Designing a minibinder against Klebsiella Tad2

The target is a Klebsiella protein of the Tad2 family, whose members counter the bacterial Thoeris defense system. The sequence shown may be just one domain of it.

Target sequence: MATYSYSEAITLTKSGGRLRRPAWPTGCYIVYDGDTSDDMHPDSTVDYIDTAGMRSMYVPADFDEMASDWQEYTL

Starting binder, 94 residues: RSPRNYIRVEVPATVEELLAAFEAFSRERGLGYTLEVHRENYVAVRFGENTLVVPYREREGRLTLAVHAPQPYDLEAGRAMREAFLEHLERLRR

This is the structural model for those sequences.
Amino acid sequence: MATYSYSEAITLTKSGGRLRRPAWPTGCYIVYDGDTSDDMHPDSTVDYIDTAGMRSMYVPADFDEMASDWQEYTL
Amino acid sequence: RSPRNYIRVEVPATVEELLAAFEAFSRERGLGYTLEVHRENYVAVRFGENTLVVPYREREGRLTLAVHAPQPYDLEAGRAMREAFLEHLERLRR
Repeated sequence: MATYSYSEAITLTKSGGRLRRPAWPTGCYIVYDGDTSDDMHPDSTVDYIDTAGMRSMYVPADFDEMASDWQEYTL
Repeated sequence: RSPRNYIRVEVPATVEELLAAFEAFSRERGLGYTLEVHRENYVAVRFGENTLVVPYREREGRLTLAVHAPQPYDLEAGRAMREAFLEHLERLRR
């Protein structure tokens, strides 16, 4: 299984991938969203998908930025 | 496309007033939460590695806030933090 650095994971996410860390709960990952129509969700950024399958703005933890265990998430 | 997971709340405060009141609230309750204001678009409520992301818009001395679900690093603690922050907002509405 391929693993990635944070920088690589963000690049892949912005290219349409779904990425996650192994430590995250099952079903959680990041995706890229270019939708700027919701003024209560900042513009085209990487979004976090939570355990309910719902989306919020992704704000990386310091550990996320230092990690090299990022992996692709297959639905 | 996945739907957004936030609760929309309006309070009669500026972001600076919210920060000051939350510091007092957190100290009063012994919670250890901190609040960071990111000028461009959101408030972060932090405890350890967990974060609530709270986008906001300030207009005419009022805030509209979107209190998102917690990020993935301790969901029980994150839900407790979200609940405390929502309780704080309700106190400000009064």

The site centers on a strand and adjoining loop of the target, from G53 to V59. Around them lie an acidic loop carrying D38, D39 and M40, and a patch that includes R21, W24, Y48 and D64. All structures and effects on binding described here are a model's predictions, and none has been measured.

Each design makes two changes to the best binder so far, called the working design, and is compared with it. Changed positions always belong to the binder.

1. What happens with R to Q at position 4 and E to L at position 49? Both sit in loops: R4 forms salt bridges with target D33 and D38 while lying near target R55, and E49 rests on target F63. The predicted effect is neutral, so the starting binder remains the working design. Q4 lies against target D38, H41 and R55, and L49 still meets F63. Giving up the salt bridges may be offset by removing a positive charge beside R55.

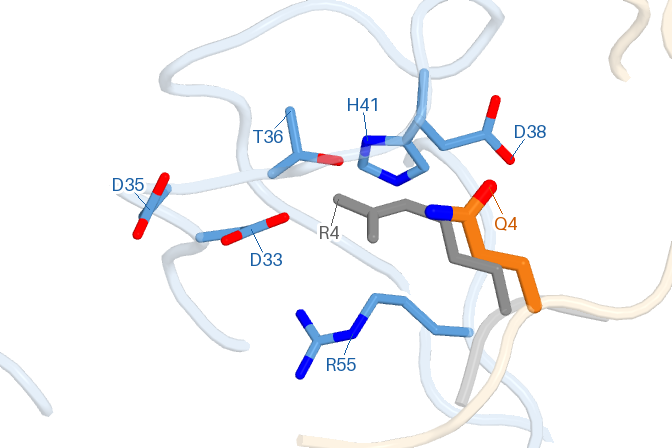
R to Q at position 4 near target D33, D38, H41 and R55, with the old side chain gray, the new one orange and the target's residues blue. Dashes in these pictures mark polar contacts in a single prediction; a bond that most other predictions lack is treated as absent in the text.

2. How does the binder fare with P to K at position 3 and P to A at position 72? In their loops, P3 touches target M54 and makes a backbone hydrogen bond with target R55, while P72 lies against target W24 and Y48. The pair is predicted to stabilize the complex greatly, and this becomes the working design. K3 keeps the backbone bond, and A72 only grazes target P25 and Y48. Binder S2 loses its hydrogen bonds, but binder Q71 gains one to target S56 and binder Y73 reaches target A23. Removing the rigid prolines may let the loops settle better, though neither change can be credited alone.

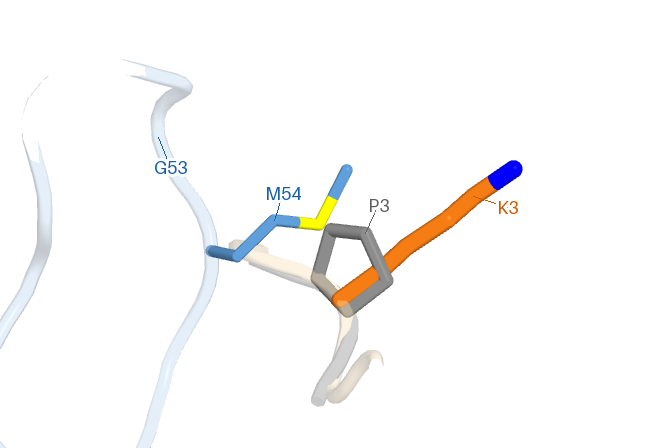
P to K at position 3, beside target G53 and M54.

3. What follows from R to H at position 57 and Q to M at position 71? R57, on a strand, brushes target D39 and M40. The loop residue Q71 lies against target Y48 and Y58 and hydrogen bonds to target S56 and the backbone of M57 and V59. The design ranks lower. H57 gains a bond to the target's D39 backbone, while M71 keeps the aromatic contacts but makes none of glutamine's hydrogen bonds. The likely cost is the lost amide, which can both donate and accept bonds along the target's backbone.

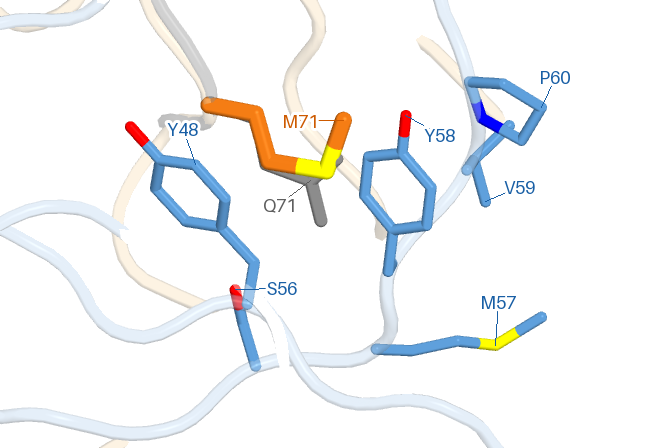
Q to M at position 71, among target Y48, S56, M57, Y58 and V59.

4. What about H to F at position 68 with Q to R at position 71? The loop residue H68 touches target S56, which is also part of Q71's hydrogen bond network. The predicted effect is strongly negative. The model cannot place this binder with confidence, so no new contacts can be read from it. A nonpolar ring and a long, charged side chain may fit poorly around S56, but that is conjecture.

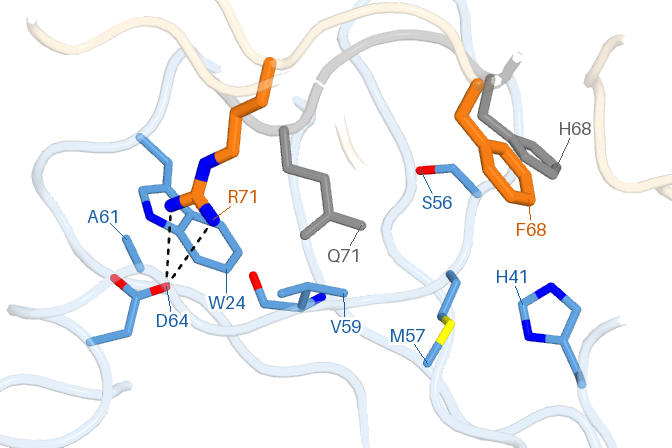
Q to R at position 71 and H to F at position 68, with target W24, S56, M57 and V59.

5. Where do Y to W at position 6 and Y to R at position 73 lead? Both tyrosines are in loops. Y6 hydrogen bonds to target D38 and touches M40, while Y73 lies against target A23 and W24 and hydrogen bonds to R21, W24 and D64. The changes are predicted to destabilize the complex severely. W6 retains only a contact with D38, and R73 loses tyrosine's interactions while bringing a positive charge near target R21. Both places probably benefit from a ring tipped with a hydroxyl.

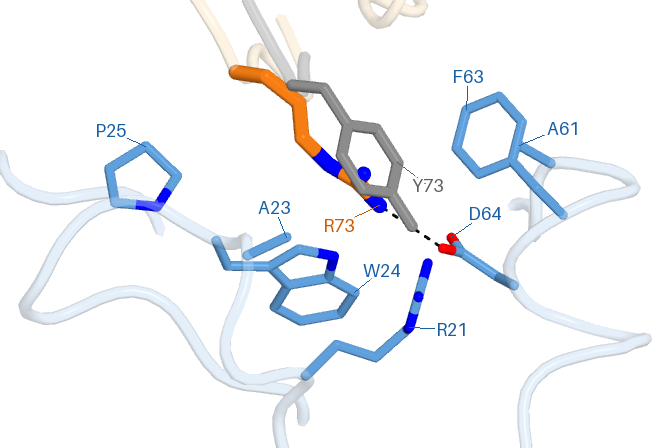
Y to R at position 73, with target R21, A23, W24 and D64.

6. What is the effect of R to Y at position 57 and P to M at position 70? R57 lightly touches target D39 and M40, and the loop residue P70 just reaches target Y48. The design is far inferior by the score. Y57 rests on M40, M70 has no lasting partner, and binder E49 loses its contacts with target A61 and D62. These differences explain little of so large a drop. Proline may help shape the loop that presents binder Q71 and Y73.

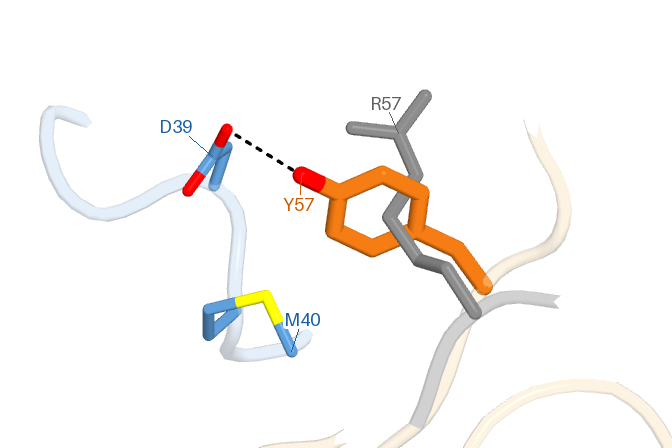
R to Y at position 57, beside target D39 and M40.

7. How do Y to F at position 42 and A to I at position 72 compare with the working design? Y42 extends from a strand onto target M57 and V59, and A72 sits at the edge of target P25 and Y48. This design ranks lower. F42 keeps both hydrophobic contacts and I72 adds only a glancing one with target T51, while binder E49 again leaves target A61 and D62. The contacts do not reveal whether the missing hydroxyl or the branched side chain is responsible.

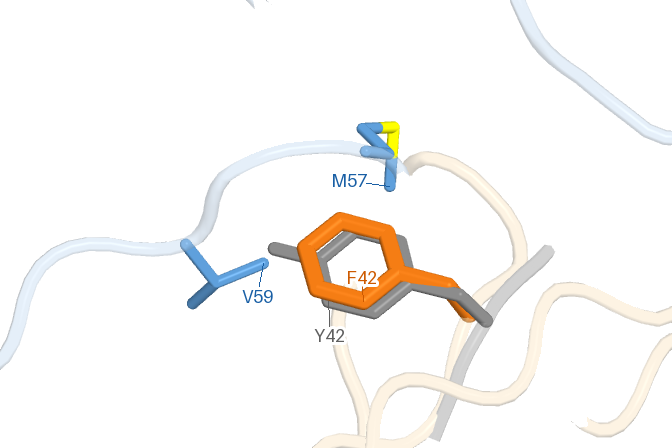
Y to F at position 42, with target M57 and V59.

8. What comes of Y to N at position 42 and L to F at position 75? Y42 covers target M57 and V59, and L75, on a helix, lies against target P25 and T51. The predicted effect is negative and large. N42 reaches only M57, and F75 only T51. Asparagine is probably too short and polar to cover the hydrophobic pair, and a flat ring may fit less well than leucine at 75.

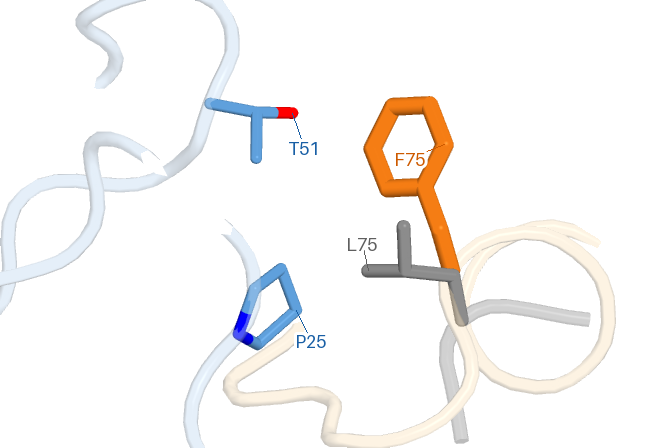
L to F at position 75, with target P25 and T51.

9. What do E to D at position 60 and H to N at position 68 do? Both are loop residues: E60 has no regular contact with the target, and H68 touches target S56. The design is superior by the score and becomes the working design. D60 stays clear of the target and N68 still touches S56, so the contacts do not explain the gain. Aspartate and asparagine often suit turns, and either might help its loop hold a useful shape.

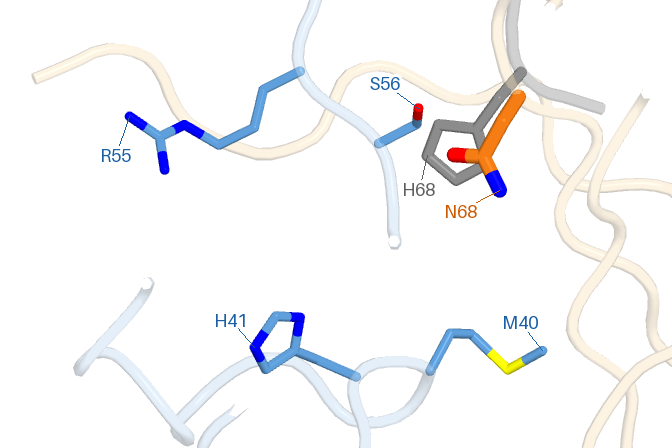
H to N at position 68, with target M40, H41, R55 and S56.

10. What results from L to W at position 65 and Y to M at position 73? L65, on a strand, skims target M40, while Y73 holds its hydrogen bonds to target R21, W24 and D64. The pair is predicted to destabilize the complex. W65 gains nothing at M40, and M73 lies against target W24 and P25 without those bonds. Nonpolar contact alone seems an incomplete substitute for tyrosine, although the bulky tryptophan could also disturb the binder's fold.

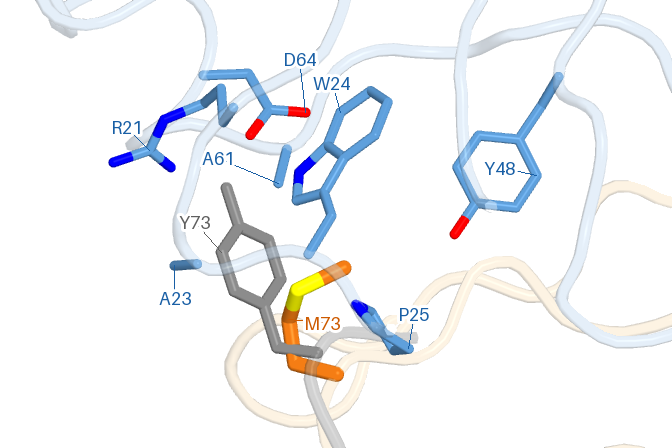
Y to M at position 73, among target R21, W24, P25 and D64.

11. How does the design rank with R to L at position 1 and Y to D at position 42? The terminal R1 has no stable target partner in the working design, and Y42 lies on target M57 and V59. It ranks much lower. L1 is likewise unengaged, while D42 hardly reaches M57 and loses V59. Position 42 is the likelier cause, since a short, charged side chain is a poor cover for a hydrophobic surface.

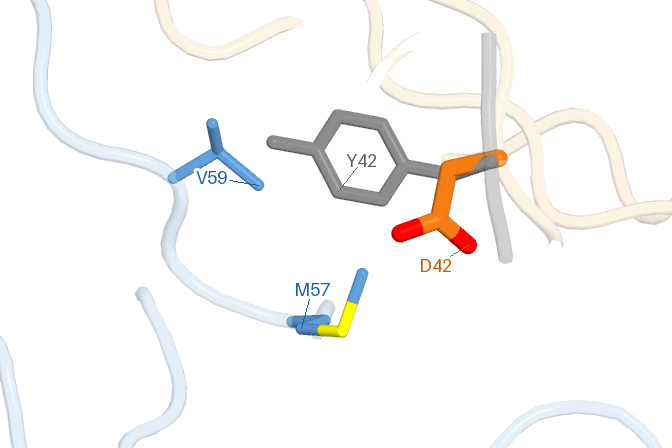
D in place of Y at position 42, with target M57 and V59.

12. What happens with R to D at position 8 and Y to T at position 73? R8, on the first strand, forms a salt bridge with target D39, and Y73 sits against target A23 and W24 with its hydrogen bonds in place. The predicted effect is sharply negative. The binder shifts on the target, D8 has no lasting contact, and T73 only brushes target A23, W24 and P25. An acid is unlikely to suit the target's acidic loop, and threonine's hydroxyl presumably cannot reach as far as tyrosine's.

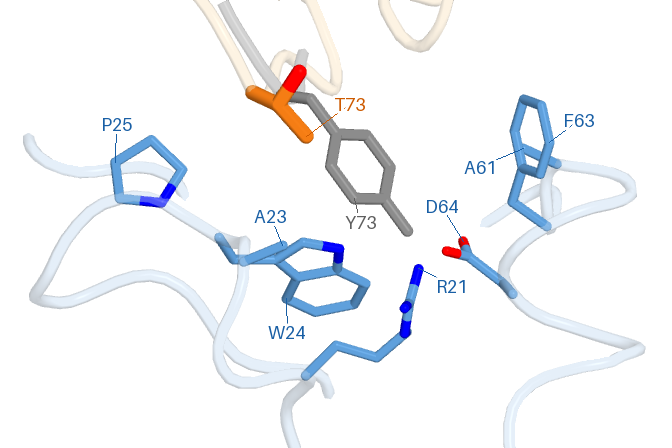
Y to T at position 73, with target R21, A23, W24, P25 and D64.

13. What about A to H at position 69 and L to N at position 75? The loop residue A69 lightly touches target D50, M54 and S56, and L75 meets target P25 and T51. The design is inferior by the score. H69 rests on M54, and N75 keeps P25 and hydrogen bonds to T51, while binder E49 loses target A61 and D62. An exposed hydrogen bond competes with water and may not repay the loss of leucine's nonpolar contact, though histidine could share the blame.

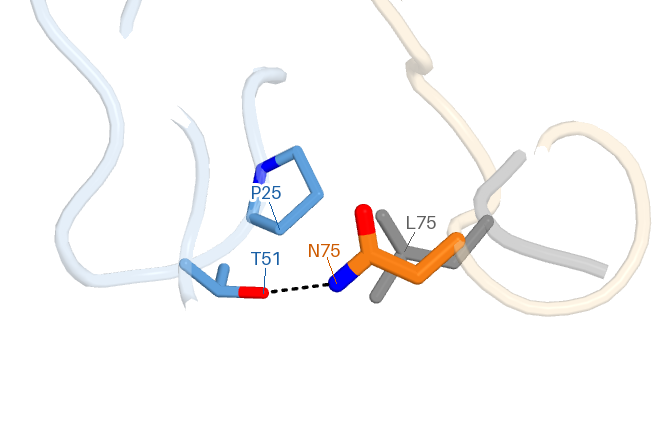
L to N at position 75, beside target P25 and T51.

14. What follows from L to R at position 19 and V to I at position 37? L19 is on the first helix and V37 on the second strand, and neither keeps any contact with the target. The changes are predicted to stabilize the complex, and this becomes the working design. The new residues also stay off the target, and the only added contact is between binder Y73 and target D64. Any benefit is probably indirect, perhaps through the binder's own fold.

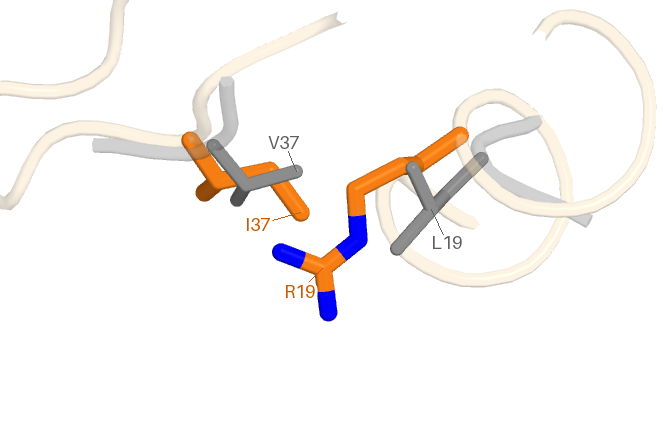
L to R at position 19 and V to I at position 37, with no target residue near enough to be drawn.

15. How does the binder fare with E to Q at position 49 and A to R at position 72? E49 touches target A61 and F63 and hydrogen bonds to the backbone of D62 and F63, close to D62's negative charge. A72 only grazes target P25 and Y48. The design ranks far lower. Q49 keeps those contacts, and R72 gains many: it lies against target W24, Y48 and Y58, bonds to the V59 backbone and forms a salt bridge with D64. Binder Q71, however, loses its own bond to V59, which suggests that the long side chain intrudes on its neighbor's interactions.

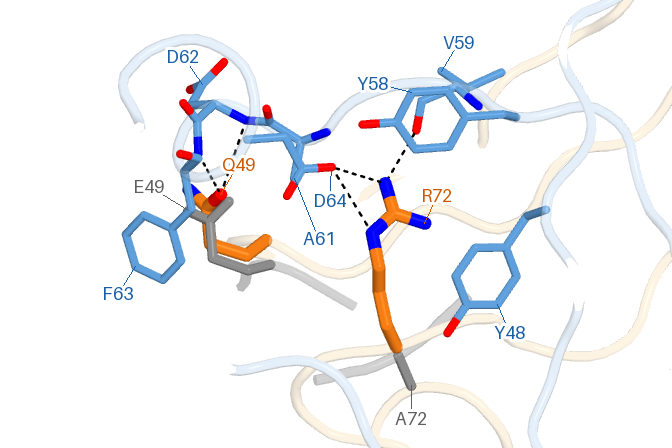
E to Q at position 49 and A to R at position 72, with target Y48, Y58, V59, D62, F63 and D64.

16. What is the effect of Y to H at position 42 and P to A at position 55? Both are strand residues, with Y42 on target M57 and V59 and P55 on target H41. The pair is predicted to destabilize the complex substantially. A55 touches target M40 and H41, but H42 reaches only M57. Like asparagine and aspartate, histidine loses V59, which points to a need for a larger, less polar side chain. Removing the proline may also alter its strand.

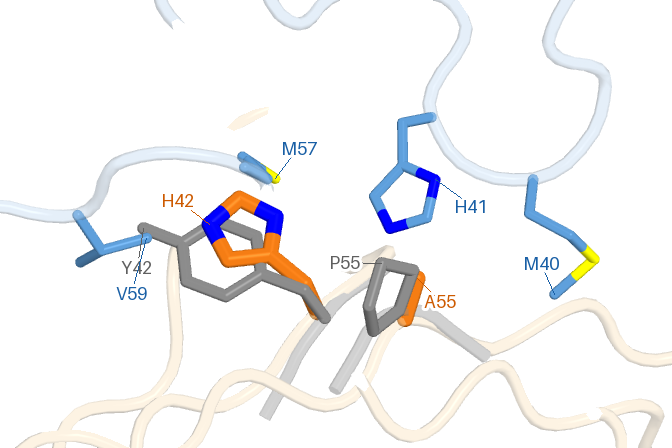
Y to H at position 42 and P to A at position 55, with target M40, H41, M57 and V59.

17. Where does E to Q at position 49 lead when paired with A to E at position 69? E49 holds the target's A61 to F63 stretch, and A69 skims target D50, M54 and S56. The design ranks about level with the working design, which is kept. Q49 preserves the contacts, and E69 rests on M54 while bringing its charge near D50. Unless the two effects cancel, both changes are tolerated, which makes R72 the stronger suspect in design 15.

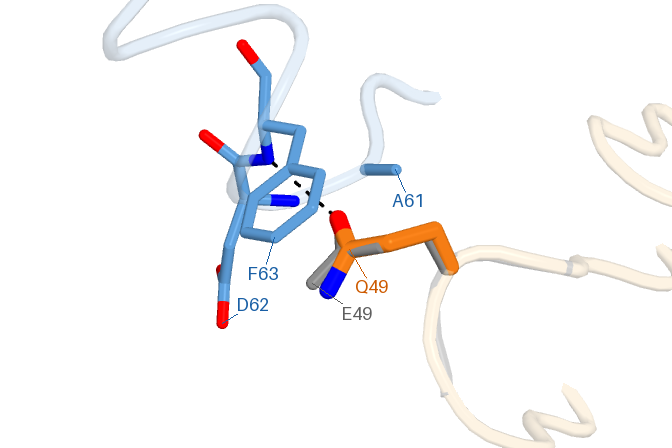
E to Q at position 49, with target A61, D62 and F63.

18. What comes of R to K at position 8 and A to K at position 72? R8 pairs with target D39 and lies against M40, while A72 makes only light contact with target P25 and Y48. The result is markedly inferior by the score. K8 loses the salt bridge despite keeping the charge. K72 behaves much like arginine, reaching target W24, Y48, Y58, V59 and D64, and binder Q71 again loses its bond to V59. The repetition supports crowding at 72, though the lost bridge at 8 may add to the cost.

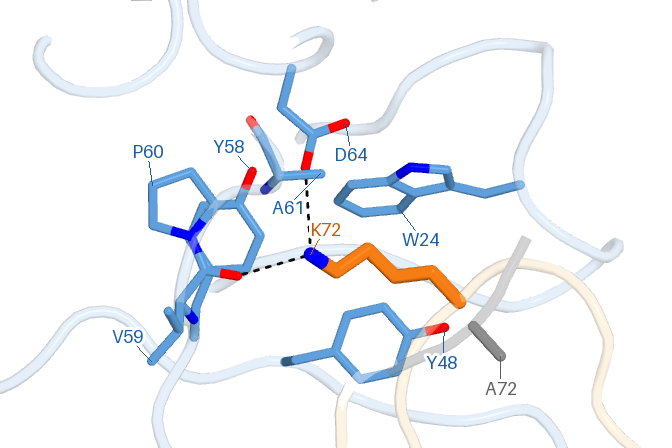
A to K at position 72, among target W24, Y48, Y58, V59 and D64.

19. What do N to D at position 5 and E to Q at position 49 do? The loop residue N5 touches target M54 and hydrogen bonds to the backbone of target R55, and E49 bonds to the backbone of target D62 and F63. The predicted stability of the complex is essentially unchanged, and the working design stays. D5 and Q49 keep all those contacts. Both positions bond to the target's backbone, which may explain why an amide and an acid serve about equally.

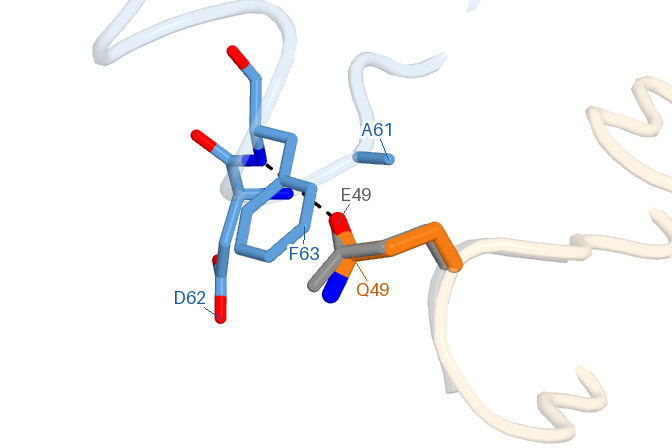
Q in place of E at position 49, beside target A61, D62 and F63.

The best binder overall is design 14, which ranks far higher than the start and has a confidently predicted interface. It carries K3 and A72 from design 2, D60 and N68 from design 9, and R19 and I37.

Final sequence: RSKRNYIRVEVPATVEELRAAFEAFSRERGLGYTLEIHRENYVAVRFGENTLVVPYRERDGRLTLAVNAPQAYDLEAGRAMREAFLEHLERLRR

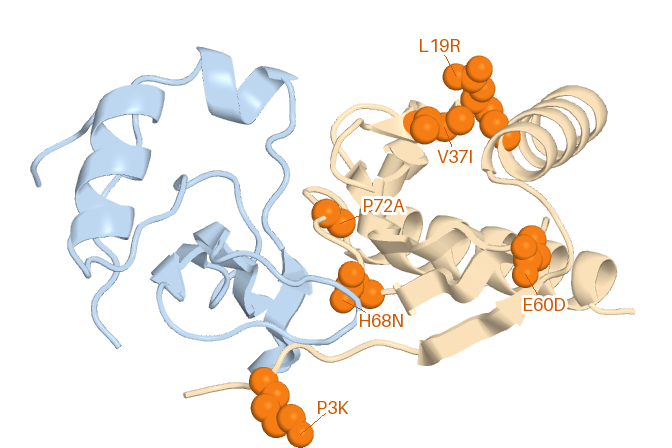
The final complex, with the target pale blue, the binder pale orange and the side chains that differ from the start as orange spheres.

Because the changes came in pairs, preferences at single positions are inferences. The predictions favor a binder with glutamine at 71 to hydrogen bond to target S56 and the backbone of M57 and V59, and tyrosine at 73 to join target R21, W24 and D64. Between them they favor a small residue at 72. They also favor tyrosine at 42 over target M57 and V59, leucine at 75 against target P25 and T51, and tyrosine at 6 and arginine at 8 along the target's D38 to M40 loop. Binder positions 5 and 49 bond to the target's backbone and appear to accept an amide or an acid, while compact, polar asparagine suits position 68.

The predictions disfavor small or charged replacements at 42, replacing the side chains at 71 and 73, and long basic residues at 72, even when they add contacts and a salt bridge. Positions away from the interface also deserve attention, since changes there can raise the predicted stability of the complex.